Binder edits against class I hydrophobin 7

Our target is class I hydrophobin 7 from Pleurotus ostreatus.

Target sequence: SPLQVRTSDKCNTGTVHCCNSMKKSDSADISKIASLLQLDVKGVVGDVGLQCSPLVSLVGGGSKCSGQTVCCDQTKFNGLVNIGCSPINVGL

Starting minibinder: QVLTVDGIDYPYEILIRPDPKRGHYTVYFAFSYKDKNGKNAFMLVAIRKNGTIYDASDLNESSPAYKKIIEEAARQFKKLQ

Predicted structure:
């Protein structure tokens, strides 16, 4: 088949997510969002993904990511905030 | 759910976060949109049980969409009451 990577195969750690936007964990934007959500982001490594969904191979469910495809370690608030996000490791 | 302002769609999701210790909850409205440069952007509106509204936004507060987004969140909040 064509160069199609399963979601679990694209990430060394965490799982593949489609995120609406990405922000640095130490940015003012994340500080403000974390305050509203009463989240402790102290010591967070990597980027923070906003409005993320797990990216899975699904027929008829909308397969394309209109945002950014990344690997994330932790999901908070049903994907509203994802922690430990990093660039996807495609193919090796 | 989708709010449309001047032909531009602002999809959003609703999340309710209870605080049982204090008898509170907060309703979050997470809006997504494309900014003027075509980049994905985000607006979070938080409305407390007592009706107090907070936001974290990439939108300029003078933008017509900002006000419409706040109004939509407030309208949806009232439906949840």

Every structure and every change in binding here is a computational prediction, unconfirmed by measurement.

We begin with E13R, in a binder loop where the glutamate makes no lasting contact with the target. In the model, this edit appears to leave binding about the same. The arginine hydrogen-bonds to the backbone of target F77 and N78, but binder D58 loses its salt bridge to target K23, so gain and loss may cancel. The starting design remains the parent sequence, the best so far and the one we edit next.

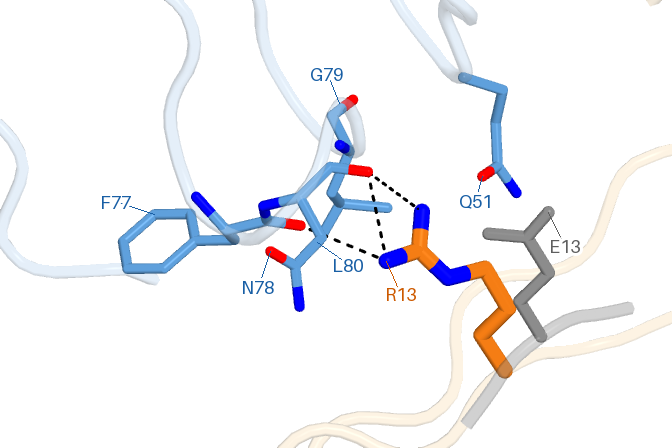
E13R is shown near target Q51, F77 and N78, with the old side chain gray, the new one orange and target residues blue. Throughout, dashed lines are the polar contacts of just the one model drawn; the text counts only contacts that most of the models share.

Now take A30P, Y54R and D55E together. Binder A30 makes a backbone hydrogen bond to target Q51, Y54 rests on target L36, and D55 only grazes the target. The trio is predicted to leave binding essentially unchanged. Proline, which has no backbone NH, trades the hydrogen bond for packing against target Q51 and L80. Binder R54 stays on target L36 and bonds to target S35, while the E55 backbone bonds to target K32. These contacts bring no evident net benefit, and we keep the parent sequence.

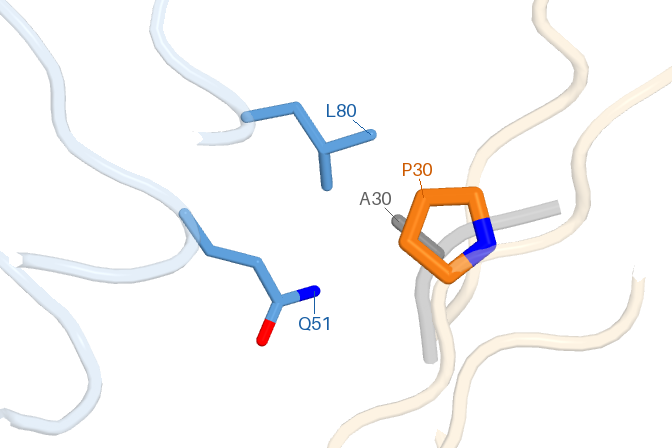
A30P is shown beside target Q51 and L80.

The next step combines S32R, F42Y and L44W on the binder's strands. S32 hardly reaches the target, but F42 sits against target I33, L50, Q51 and L80, and L44 against target L36 and L37. This mutant is expected to bind far less avidly than the parent sequence. It has no reliable placement on the target, so we cannot read new contacts. Extra bulk or polarity may spoil a snug hydrophobic fit, though we cannot blame any single edit.

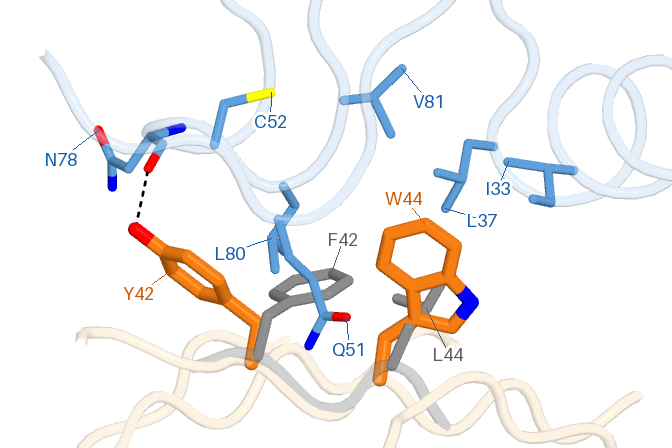
F42Y and L44W are shown near target I33, L37, Q51 and L80, with the old binder laid onto the new pose.

Consider A30P and Y54R again, now with A41G. Binder A30 bonds to target Q51, Y54 touches target L36, and A41 just brushes target N20 and Q51. Modelled in complex, this variant is seemingly a stronger binder, and it becomes the parent sequence. P30 packs against target L80, R54 stays on target L36, and G41 makes a backbone hydrogen bond to target N20. Glycine may let its strand approach more closely, although this step does not isolate its contribution.

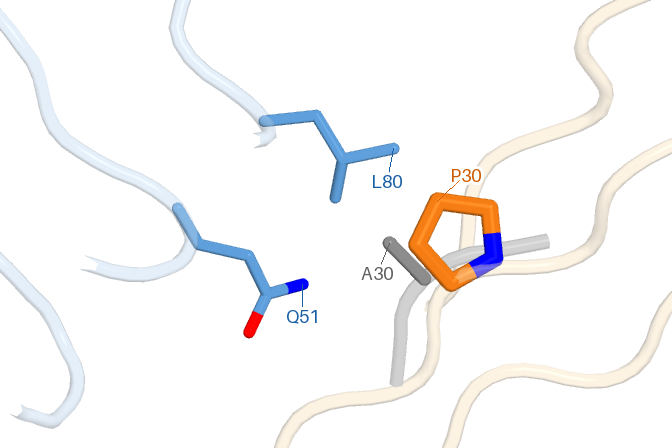
A30P is shown with target Q51 and L80.

We turn to A56E, where the binder's alanine lies against K32 and I33 of a target helix. When modelled, the edit appears to impair binding, so we leave it behind. Glutamate keeps that packing but brings negative charge near target D29, and binder D55 loses its backbone bond to target K32. Either could contribute.

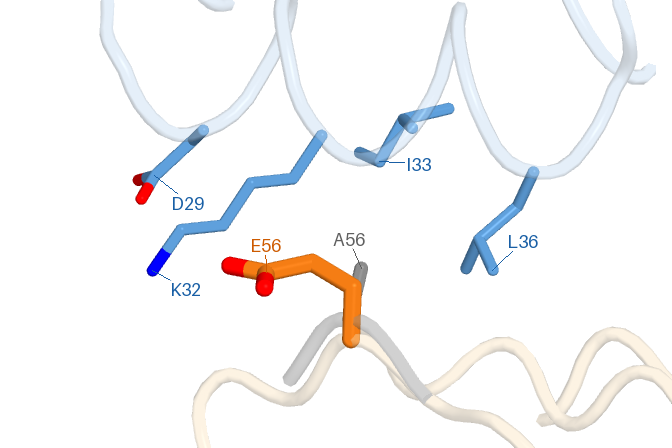
A56E is shown beside target D29, K32, I33 and L36.

Next come T52K, D55T and P64E. Of these binder residues, only D55 has a steady contact, its backbone bond to target K32. The edits leave predicted binding about where it is. K52 and E64 make no steady contact either, T55 only skims the target, and binder K34 gains a bond to the backbone of target S66. One bond may be standing in for another, and the parent sequence stays.

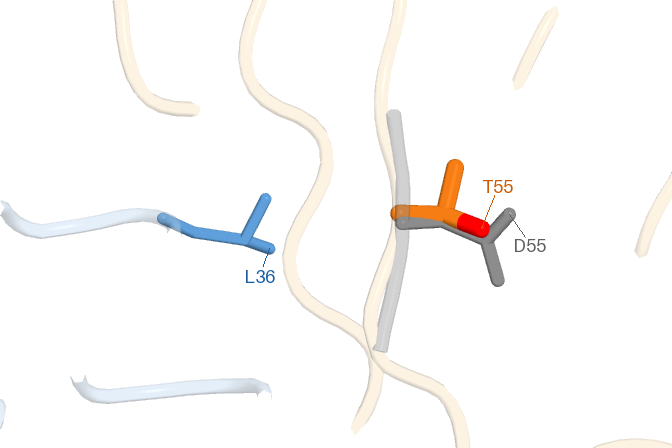
D55T is shown near target L36.

We revisit E13R on the current parent sequence, where the glutamate still has no regular partner on the target. By prediction, this mutant should bind slightly more avidly, and we carry it forward. The arginine hydrogen-bonds to target Q51 and the backbone of target N78, although binder N40 loses a bond to target N20. This time the salt bridge to target K23 survives, which may explain why the same edit fares differently.

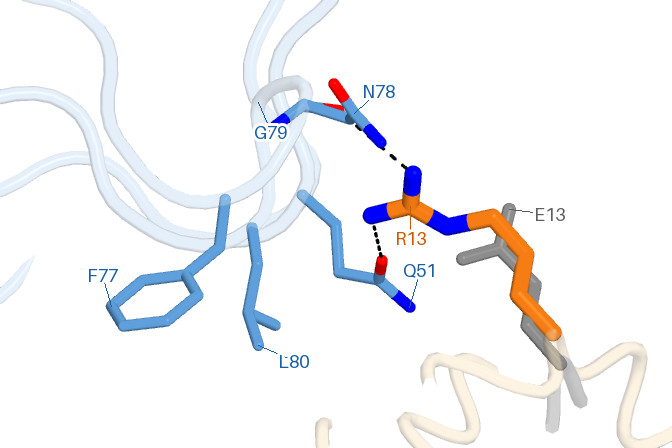
E13R is shown among target Q51, F77, N78 and L80.

Now A56D replaces the alanine resting on target K32. The modelled variant is seemingly no different as a binder, and we do not keep it. Aspartate packs against target K32 and I33 and, like glutamate, sits near target D29. So charge repulsion alone is unlikely to explain the glutamate result; side-chain length or the changed parent sequence may matter too.

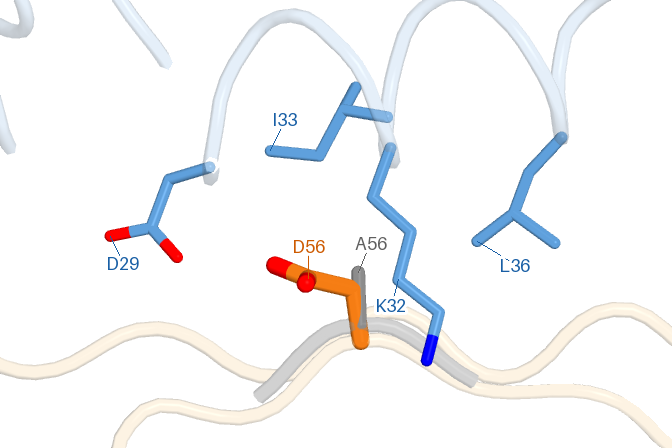
A56D is shown beside target D29, K32, I33 and L36.

D58E lengthens a binder loop residue that forms a salt bridge with target K23 and lies near target D29. In the model it appears to impair binding, so aspartate stays. Glutamate keeps both charged neighbours, but binder Y28 loses its packing on target L36, and binder R54 and D55 lose bonds to target S35 and K32. Perhaps accommodating the longer side chain disturbs the fit along the target helix.

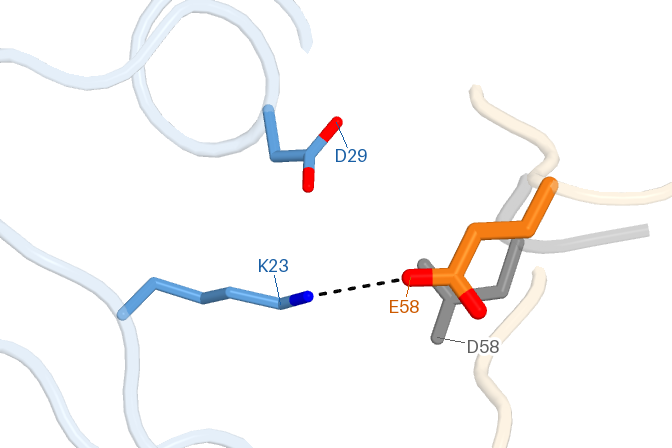
D58E is shown with target K23 and D29.

Let us try L15V, R17N and F31A together. Binder L15 touches target L80, R17 bonds to the backbone of target L37 and lies on target F77, and F31 scarcely meets target Q51. The combination is predicted to weaken binding greatly. The binder shifts, with V15 against target L37 and F77, and N17 bonding to target Q38 and the backbone of target L36. Binder R13 and Y28 lose their former hydrogen bonds. The smaller side chains may fail to hold the original arrangement, and we keep none of them.

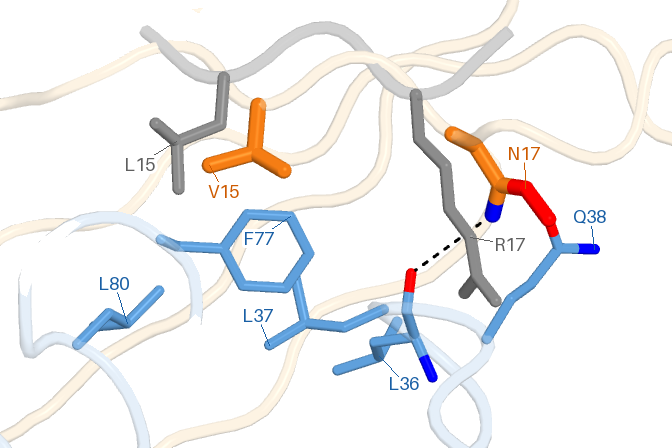
R17N and L15V are shown near target L36, L37, Q38, F77 and L80, with the old binder laid onto the new pose.

F29I changes a binder strand residue with no steady target contact. Modelled in complex, the variant seems a slightly stronger binder, and it becomes the parent sequence. Isoleucine makes no steady contact either, though binder S32 gains a hydrogen bond to target Q51. Any benefit is presumably indirect.

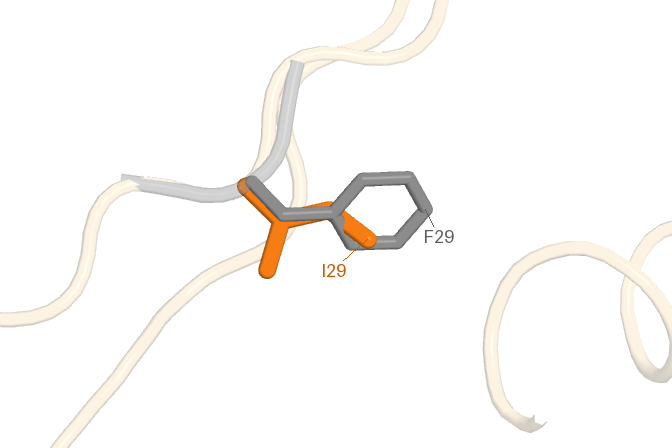
F29I is shown, with no target residue close enough to draw.

With G41Y, we put an aromatic ring where the binder's glycine makes a backbone bond to target N20. The computed effect is weaker binding, and we set it aside. That bond persists, but binder R17 and D55 lose their bonds to target L37 and K32. The added bulk may nudge the binder away from the target helix.

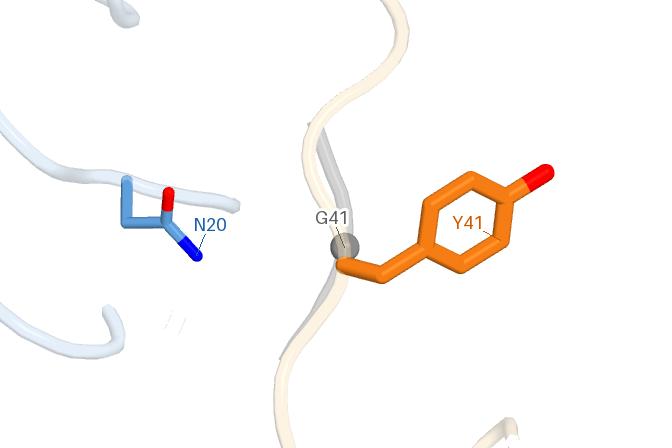
G41Y is shown beside target N20.

F42K replaces the phenylalanine nestled among target I33, L50, Q51 and L80. This edit sharply weakens predicted binding, so phenylalanine stays. No trustworthy arrangement of the complex emerges. The likely reason is that a flexible, charged lysine cannot replace a ring on this mostly hydrophobic patch.

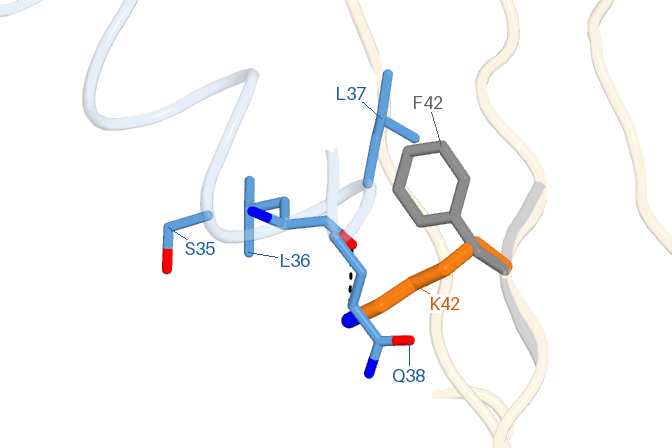
F42K is shown with target S35, L36, L37 and Q38, with the old binder laid onto the new pose.

G41T puts a small, branched side chain on the residue whose backbone bonds to target N20. The mutant is expected to bind less avidly than the parent sequence, and we keep glycine. Again the bond survives while binder R17 loses its bond to target L37. Binder N40 also loses its bond to target N20, and F42 its packing on target L80. Taken with tyrosine, this suggests there is little room for a side chain here.

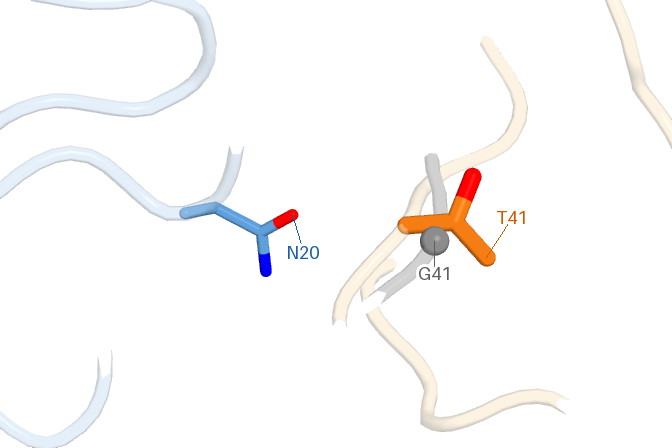
G41T is shown next to target N20.

Now we combine R17L, N40S and A56M. Binder R17 contacts target L37 and F77, N40 bonds to and rests on target N20, and A56 meets target K32 and I33. The modelled variant seems to bind about as well as the parent sequence, which we retain. Leucine keeps the packing on target F77 without the hydrogen bond, serine still bonds to target N20, and methionine also reaches target D29. New contacts with target Q38 may offset backbone bonds lost at binder G41 and D55.

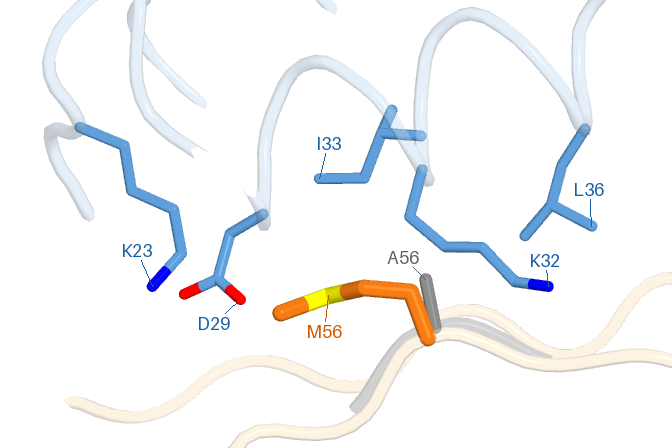
A56M is shown among target K23, D29, K32, I33 and L36.

The best design of the series carries E13R, F29I, A30P, A41G and Y54R, and is predicted to bind far better than the start, with a confidently modelled interface.

Its sequence: QVLTVDGIDYPYRILIRPDPKRGHYTVYIPFSYKDKNGKNGFMLVAIRKNGTIRDASDLNESSPAYKKIIEEAARQFKKLQ

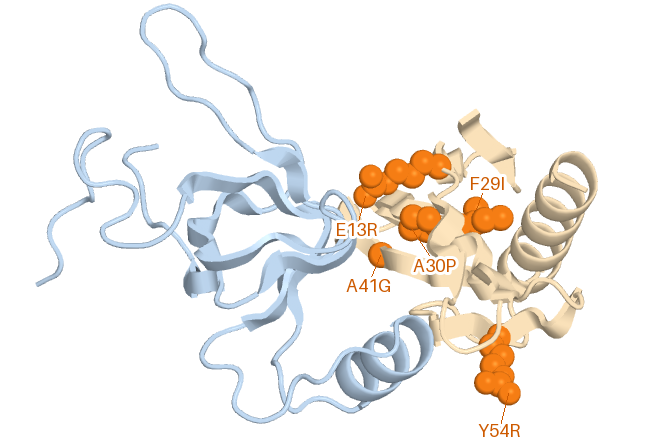
The whole complex is shown with the target pale blue, the binder pale orange and side chains that differ from the start as orange spheres.

So what does this target want from a binder? The predictions favor a hydrophobic centre, with binder F42 against target I33, L50 and L80, binder Y28 and L44 on target L36 and L37, and binder L15 and P30 on target L80. Around it, they favor glycine at binder position 41 beside target N20, a short aspartate at 58 to pair with target K23 and, modestly and depending on context, arginine at 13 to reach target Q51 and N78. Binder R17 and R54 add contacts along the target helix, though neither is tested alone. Alanine suffices at binder position 56, and isoleucine is slightly preferred at 29.

On the binder, the predictions argue against lysine at 42, tyrosine or threonine at 41, and glutamate at 56 or 58. They also argue against enlarging 32, 42 and 44 together, or shrinking 15, 17 and 31 together.